# Fitting a nanobody to DsrH

How do you bind a surface that is partly oily and partly acidic? This site on the sulfur relay protein DsrH, from Piscirickettsiaceae, mixes hydrophobic side chains with carboxylates and amides across helices, strands and loops. A binder has to cover the greasy parts while replacing the hydrogen bonds that the polar parts make with water.

Our binder is a nanobody, with three variable loops called CDR1, CDR2 and CDR3. All structures and outcomes here come from computational prediction, and none is measured.

Target sequence: MLFILNKNNCIARMHIENAAKGDIILLIEEAVYAAIENNQPRLASDAKVYALEPDMQARGITAKQCQCDTEYVDYNGFVELVATNNPVRSAF

Starting nanobody: QVQLQESGGGLVQAGGSLRLSCAASGNGFSKYTTGWYRQAPGKEREFVAAIGVLGSTTYADSVKGRFTISRDNAKNTVYLQMNSLKPEDTAVYYCASGFYEYWGQGTQVTVSS

Predicted structure:
């Protein structure tokens, strides 16, 4: 299942941590802050985690700041994730 | 930190072909969108092509149907196959990745008429 998260709060982190193998997490908007390795607890998930590159760039997040387990998609990758993963759930 | 190195440029006659390579040192190439840009003398750098983590591709209108971008994650390398080259394609070609923070030194492509 694809989970699209737009906030970096405790509810969003619960979805990330409880996601099963085979689930996909896509971080957009403010949720992209969850991908930063700046002394925060390591993002732990059995799911594949992606973050939207334009949202990282818009917030001034550099590649050096990012956790190694997350992959980064452009808008075309976002569309591909949505098109190939049903059902989709949005948190918020 | 990722370092990028372009290769494969050179002099070619109009209608010819070249294949550019962008090799990365370090981990991270497969986690980011990688793109090719070019800059002709006296012009601003312009987008040519990009390939995303999931393999989707984007091309500038001026190169669609002539250029093909591809990725080999095992070799940490992205390729730009350039066919049907025109004098207007003459430029220094750069690859970029890592939220477009990492850039190579560039490779010269010259297309003679």
């Amino acid at each position: 299942m694809l989970f699209i998260l737009n906030k970096n709060n405790c509810i969003a982190r619960m979805h990330i941590e409880n996601a099963a193998k085979g689930d996909i997490i896509l971080l957009i908007e403010e949720a992209v802050y969850a991908a930063i390795e700046n002394n925060q607890p390591r993002l732990a998930s059995d799911a594949k985690v992606y973050a939207l590159e334009p949202d990282m760039q818009a917030r001034g997040i550099t590649a050096k700041q990012c956790q190694c387990d997350t992959e980064y998609v452009d808008y075309n990758g976002f569309v591909e994730l949505v098109a190939t993963n049903n059902p989709v759930r949005s948190a918020f | 930190q990722v370092q990028l190195q372009e290769s494969g440029g050179g002099l070619v006659q109009a209608g010819g072909s070249l294949r550019l390579s962008c090799a990365a040192s370090g981990n991270g190439f497969s986690k980011y969108t990688t793109g090719w840009y070019r800059q002709a003398p006296g012009k601003e750098r312009e987008f040519v092509a990009a390939i995303g983590v999931l393999g989707s591709t984007t091309y500038a209108d001026s190169v669609k149907g002539r250029f093909t971008i591809s990725r080999d994650n095992a070799k940490n390398t992205v390729y730009l196959q350039m066919n049907s080259l025109k004098p207007e394609d003459t430029a220094v070609y750069y690859c970029a990745s890592g939220f477009y923070e990492y850039w190579g030194q560039g490779t010269q492509v010259t297309v003679s008429s």

Numbering is sequential along each chain and follows no antibody scheme. Every swap is in the nanobody, and each candidate is built from and compared with the working design, the best so far.

## 1. Y32K/S56L

All told, the Y32K/S56L variant is predicted to bind far more weakly than the starting design. Tyr32 in CDR1 rests against the target's Ala63 and Tyr72, while Ser56 in CDR2 only grazes Asp74, Asn76, Gly77 and Glu80. The variant has no reliable placement. Lysine gives up a ring and leucine brings grease to a polar patch, so either could be responsible.

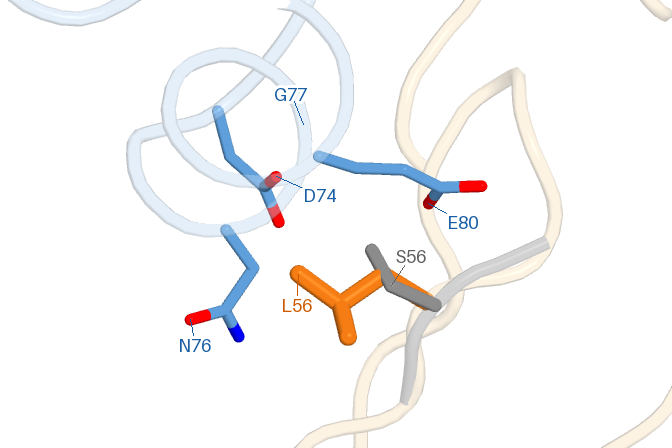
S56L overlaid on the earlier pose near Asp74, Asn76 and Glu80, with the old side chain gray, the new one orange and target residues blue. The close-ups each come from a single predicted structure, whose polar contacts are dashed; a bond that most other predictions lack is treated as absent in the text.

## 2. F99W/E101R

The F99W/E101R variant looks like a much worse binder in the model. Phe99 in CDR3 nestles among the target's Glu53, Met56, Gln57, Ile61, Thr62, Ala63, Cys66 and Tyr72. Nearby, Glu101 accepts a hydrogen bond from the target's Ala63 backbone. Tryptophan may be too bulky and arginine's side chain cannot accept that bond, but no dependable pose emerges to tell us more.

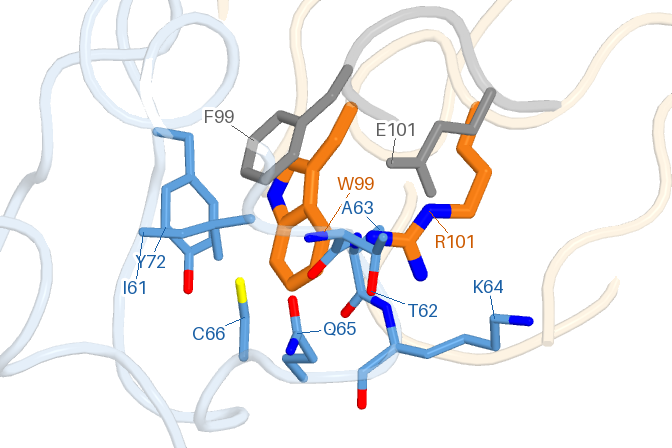
F99W/E101R overlaid on the earlier pose beside the target's Ile61, Thr62, Ala63 and Tyr72.

## 3. Y32N/T33V

When Y32N/T33V is modeled, the complex is greatly destabilized, and its geometry becomes uncertain. The nanobody's Thr33 hydrogen-bonds to the target's Glu53 through both backbone and side chain. Valine has a similar shape but no hydroxyl, and asparagine lacks the packing surface of Tyr32. Both losses could matter.

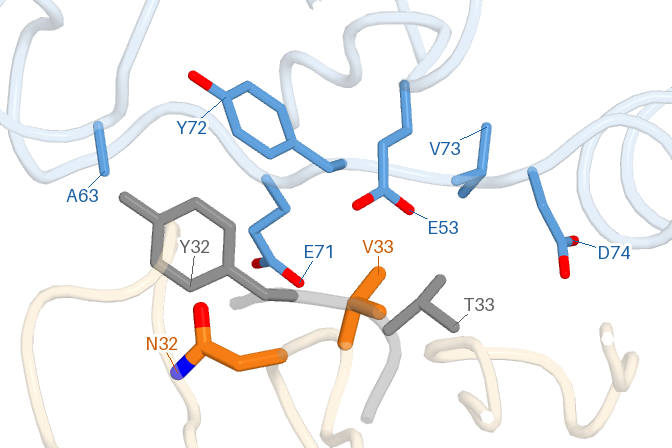
Y32N/T33V with the target's Glu53, Ala63 and Tyr72.

## 4. K31R/Y32F

If the binder takes on K31R/Y32F, its predicted engagement with the target is enhanced. Lys31 in CDR1 hydrogen-bonds to the target's Cys68 backbone and lies against Cys68 and Glu71. Arg31 bonds to the Gln67 backbone instead, adds packing on Tyr72, and preserves the backbone-to-backbone bond with Tyr72. Phe32 touches Ala63 and Tyr72 just as tyrosine does.

Arginine's broad tip suits backbone carbonyls, and shedding a hydroxyl may make the ring easier to bury. We can't divide the credit, and both swaps enter the working design.

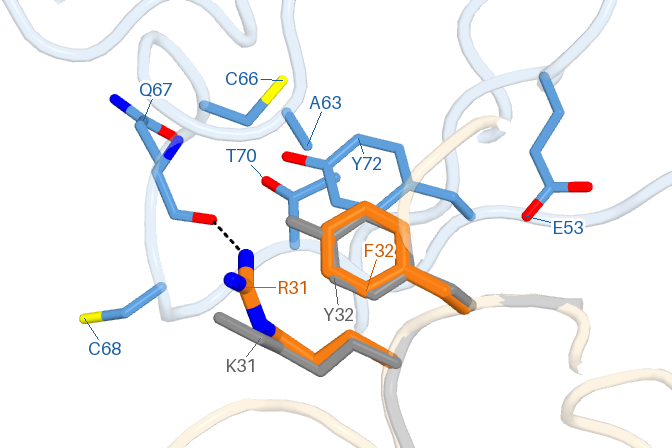
K31R/Y32F with the target's Ala63, Gln67, Cys68 and Tyr72.

## 5. F99D/Y102V

For the F99D/Y102V variant, we'd expect binding to be far weaker than the working design's. The model cannot settle on a complex. Aspartate would put a negative charge in Phe99's partly hydrophobic niche, close to the target's Glu53. Valine also shortens the side chain with which Tyr102 reaches the target's Ala63.

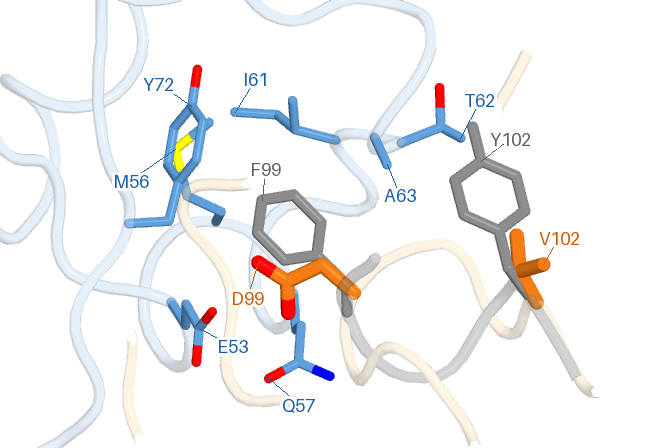
F99D/Y102V overlaid on the earlier pose near the target's Glu53, Met56 and Ala63.

## 6. F99L/E101D

All told, the F99L/E101D variant is predicted to bind more strongly. Leu99 retains the target's Glu53, Gln57, Ile61 and Thr62, including a backbone hydrogen bond to Gln57, but lets go of Met56, Ala63, Cys66 and Tyr72. Asp101 keeps the bond to the Ala63 backbone and now packs against Ala63 as well as Thr62. The nanobody's Phe32 picks up Cys66.

Smaller side chains may let the neighbors settle closer, though neither swap is tested alone. Both are carried forward.

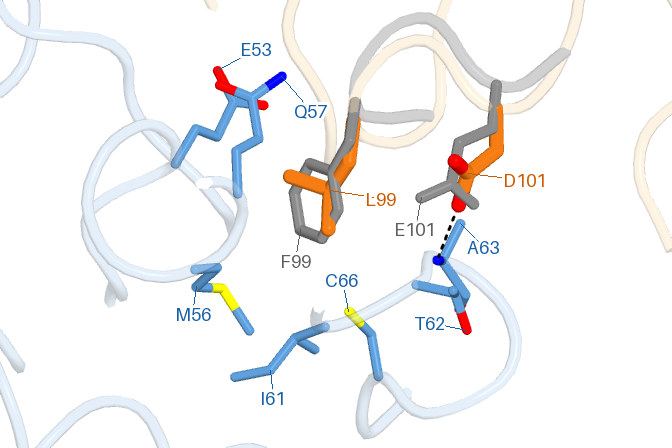
F99L/E101D with the target's Glu53, Gln57, Thr62 and Ala63.

## 7. F32Y/L99G

The F32Y/L99G variant looks like a far poorer binder, with no convincing predicted pose. Tyr32 is compatible with the starting complex, so suspicion falls mainly on glycine. It removes the side chain lying against the target's Glu53, Gln57, Ile61 and Thr62, and probably loosens CDR3.

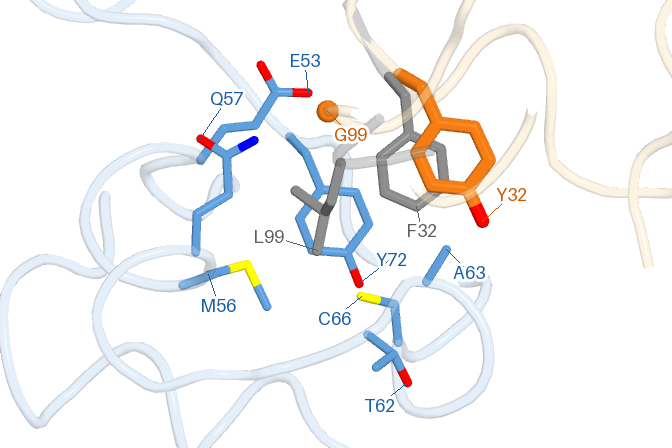
F32Y/L99G overlaid on the earlier pose near the target's Gln57, Thr62 and Tyr72.

## 8. R31L/L99V

When R31L/L99V is modeled, the complex is severely destabilized and has no clear arrangement. Leucine cannot make Arg31's side-chain hydrogen bond to the target's Gln67 backbone. Valine is shorter than Leu99 and branches next to the main chain, so it may fill that niche poorly.

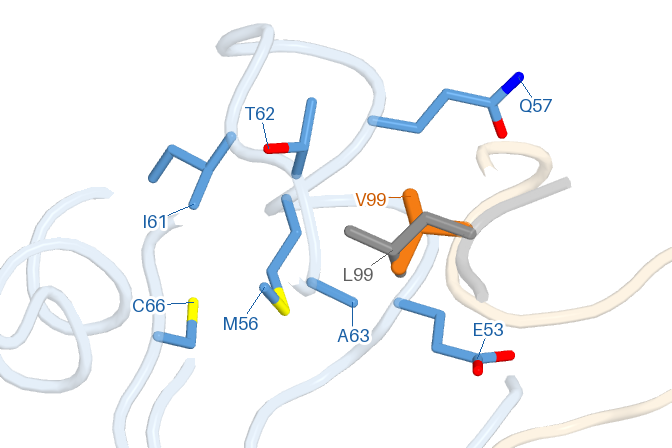
L99V with the target's Glu53, Gln57, Ile61 and Thr62.

## 9. F32Y/L99F

If the binder takes on F32Y/L99F, its engagement will likely be impaired. This candidate restores both original rings and still gives a defined complex. Phe99 regains the target's Met56, Ala63, Cys66 and Tyr72 while losing Ile61, and Tyr32 loses Cys66.

The two positions seem to compete for space near Cys66, and touching more residues need not mean fitting better. Since Asp101 is still present, the result favors Phe32 and Leu99 as a pair, and they stay.

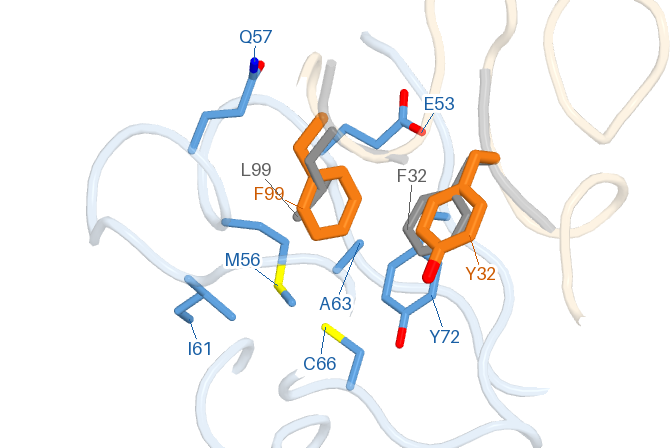
F32Y/L99F with the target's Met56, Ala63, Cys66 and Tyr72.

## 10. G52A/L99P

For the G52A/L99P variant, we'd expect much weaker binding. Gly52 in CDR2 just brushes the target's Asp74, and there may be little room for a methyl group. Proline restricts the CDR3 backbone and removes its amide hydrogen, which could disrupt Leu99's bond to the target's Gln57. The pose is too uncertain to check either idea.

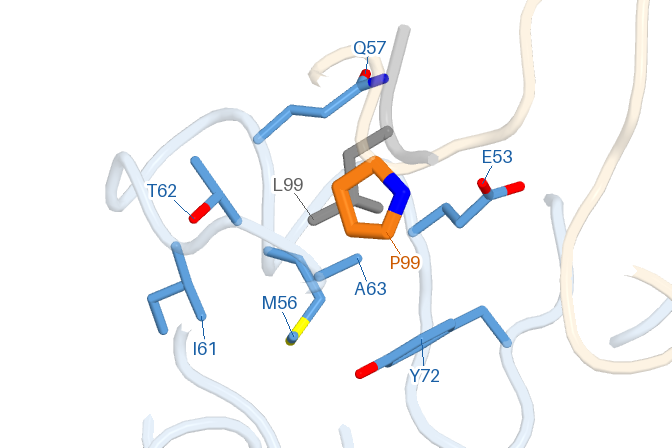
L99P with the target's Glu53, Met56, Gln57 and Thr62.

## 11. L99I/Y102R

All told, the L99I/Y102R variant is predicted to bind far more weakly. Ile99 touches the target's Met56, Gln57, Ile61 and Thr62, but loses Glu53 and the backbone bond to Gln57. Arg102 finds no consistent partner where tyrosine meets Ala63. Even the unchanged Asp101 loses its hold on the target's Thr62 and Ala63.

This stretch of CDR3 seems to work as a unit, which isoleucine's earlier branch or arginine's charge could unseat.

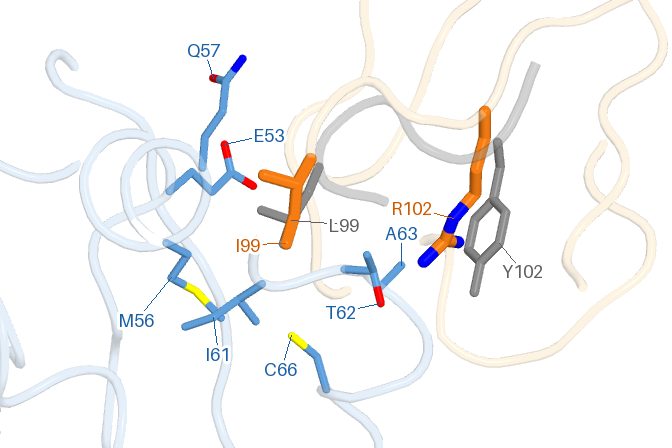
L99I/Y102R with the target's Met56, Gln57, Thr62 and Ala63.

## 12. F32E/Y102D

The F32E/Y102D variant looks like a much worse binder, and the model cannot place it reliably. Both original rings lean on the target's Ala63, and Phe32 also covers Cys66 and Tyr72. Carboxylates are costly to strip of water, and this patch probably offers little in return.

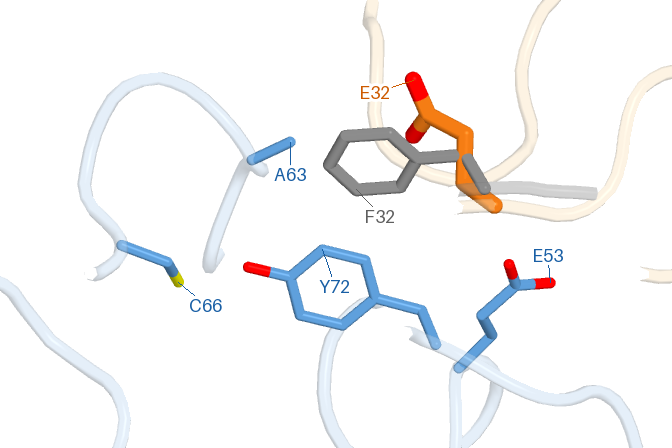
F32E with the target's Glu53, Ala63, Cys66 and Tyr72.

## 13. G28I/Y100N

When G28I/Y100N is modeled, the complex is stabilized. Position 28 in CDR1 has no lasting target contact before or after, and Asn100 in CDR3 only skims the target's Gln57, as tyrosine does. Elsewhere, Arg31 gains a hydrogen bond to the target's Cys68 backbone and stops packing against Glu71 and Tyr72.

The swapped residues' own contacts don't explain the gain, which may come from a change in loop shape. Both join the working design.

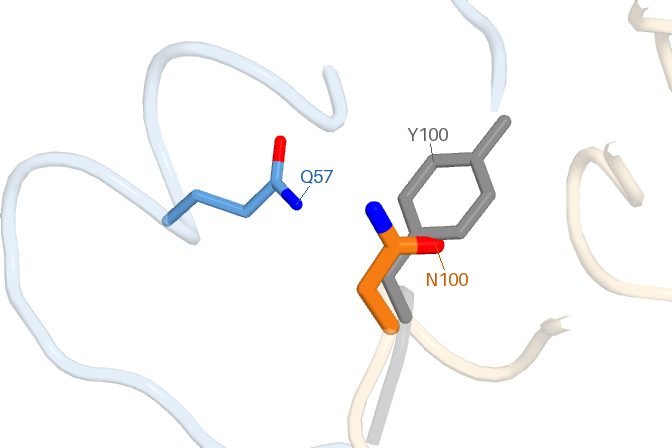
Y100N beside the target's Gln57.

## 14. F32V/G98L

If the binder takes on F32V/G98L, its engagement will likely be badly impaired. No trustworthy pose remains. Valine is hydrophobic but probably too short to span the target's Ala63, Cys66 and Tyr72 as Phe32 does. Gly98 in CDR3 sits at the edge of contact with Ala63, where leucine could crowd the interface.

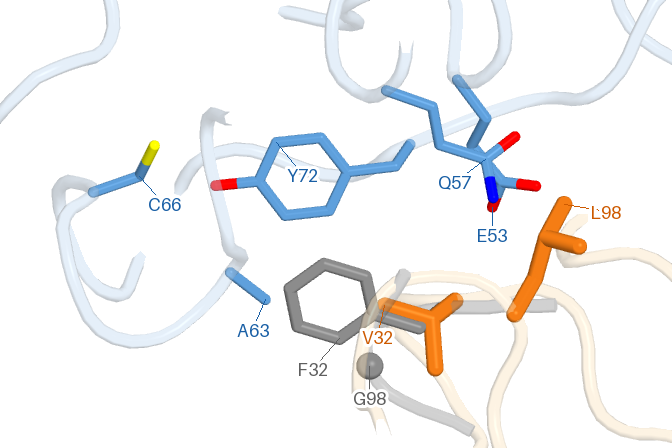
F32V/G98L with the target's Gln57, Ala63, Cys66 and Tyr72.

## 15. G52L/L54G

For the G52L/L54G variant, we'd expect binding to be far weaker, and its placement is unresolved. Leu54 in CDR2 lies against the target's Tyr50, Gly77, Glu80 and Leu81, a largely nonpolar surface that glycine would leave uncovered. A leucine at nanobody position 52 is unlikely to compensate, since it adds bulk near the target's charged Asp74.

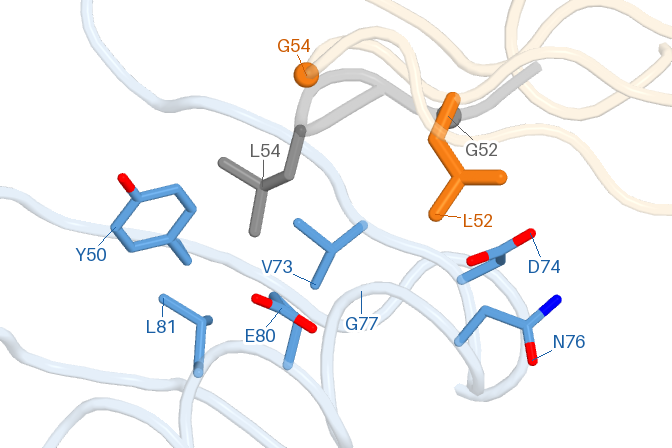
G52L/L54G with the target's Tyr50, Asp74, Gly77, Glu80 and Leu81.

## 16. V53Y/L99V

All told, the V53Y/L99V variant is predicted to bind much more weakly, with no well-defined complex. The nanobody's Val53 rests on the target's Glu71, where tyrosine may be too large. In the current working design, Leu99 reaches the target's Glu53, Met56, Gln57 and Thr62, and valine may fall short of them.

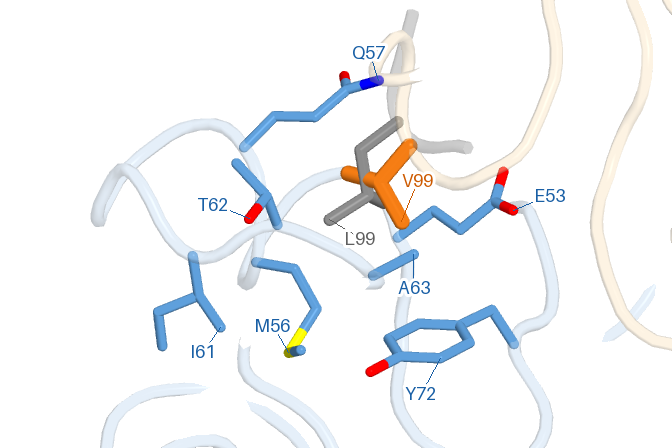
L99V with the target's Glu53, Met56, Gln57 and Thr62.

## 17. R31L/G98P

The R31L/G98P variant looks like a far worse binder in the prediction. Arg31 now hydrogen-bonds to the target backbone at Gln67 and Cys68, which a hydrocarbon side chain cannot do. Proline at 98 could also distort CDR3 just ahead of Leu99. Without a credible pose, both explanations stay open.

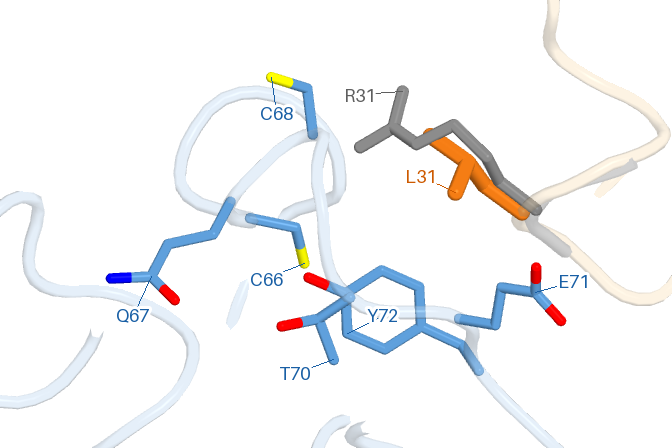
R31L overlaid on the earlier pose near the target's Gln67, Cys68 and Tyr72.

## 18. R31L/F32D

When R31L/F32D is modeled, the complex is strongly destabilized and its orientation is uncertain. The pair inverts CDR1's chemistry, putting grease by the target's Gln67 and Cys68 backbone and a charge by Ala63, Cys66 and Tyr72. Every candidate with Leu31 fares badly, though always alongside another swap.

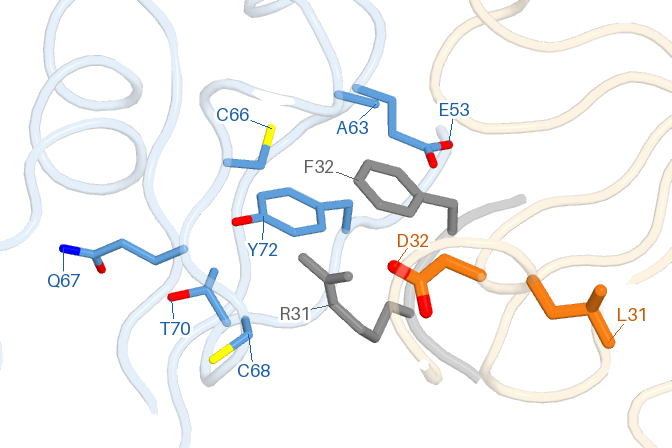
R31L/F32D overlaid on the earlier pose near the target's Ala63, Cys66, Gln67 and Tyr72.

## 19. V53Y/Y102D

If the binder takes on V53Y/Y102D, its engagement will likely be greatly impaired. The model again finds no secure placement. Tyrosine may crowd the target's Glu71, where Val53 sits, while aspartate removes the ring that Tyr102 lays on the target's Ala63. Each swap also appears in another poor candidate, but neither is isolated.

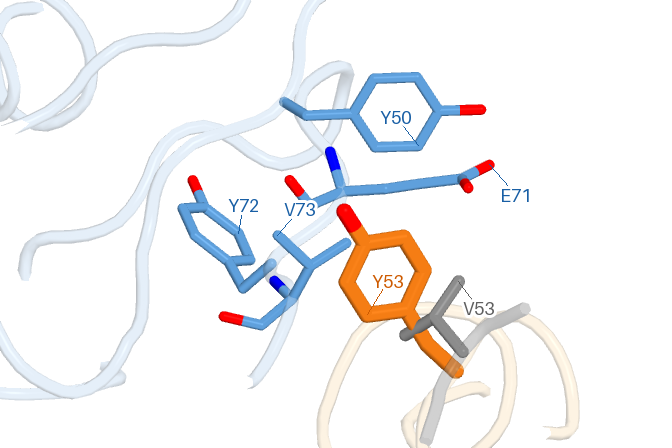
V53Y with the target's Tyr50, Glu71, Tyr72 and Val73.

## What DsrH wants from a binder

The best design is candidate 13, carrying G28I/K31R/Y32F/F99L/Y100N/E101D. It is predicted to bind far better than the starting nanobody, and its interface is modeled with confidence.

Final nanobody: QVQLQESGGGLVQAGGSLRLSCAASGNIFSRFTTGWYRQAPGKEREFVAAIGVLGSTTYADSVKGRFTISRDNAKNTVYLQMNSLKPEDTAVYYCASGLNDYWGQGTQVTVSS

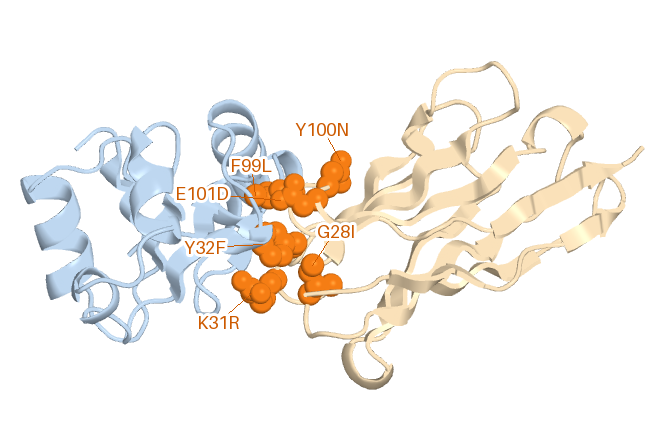
The final complex, with DsrH pale blue, the nanobody pale orange and side chains that differ from the start shown as orange spheres.

Because the swaps come in pairs, the lessons for single positions are inferences. In CDR1, the predictions favor a long hydrogen-bond donor at 31, with arginine reaching the target backbone at Gln67 and Cys68. They favor an aromatic ring at 32, with phenylalanine covering Ala63, Cys66 and Tyr72. The best design also keeps Thr33's hydroxyl for the target's Glu53.

In CDR2, it retains compact Val53 against the target's Glu71, hydrophobic Leu54 against Tyr50 and Leu81, and Thr58 as a hydrogen-bond partner for Asn76.

In CDR3, the predictions favor a medium-sized hydrophobe at 99, with leucine lying against the target's Met56 and bonding to Gln57 through its backbone. A short acceptor, Asp101, meets the target's Ala63 backbone, and Tyr102 adds a ring alongside. Ile28 and Asn100 are favored together, for reasons that remain unclear.

The predictions argue against charged or small residues at nanobody positions 32 and 102, leucine at 31, tyrosine at 53, glycine at 54, and replacing Gly52 or Gly98. At 99, candidates with tryptophan, aspartate, glycine, proline, valine or isoleucine all fare poorly. Overall, the models favor snug hydrophobic packing around the target's Ala63 and Tyr72, bordered by polar groups that reach its exposed backbone.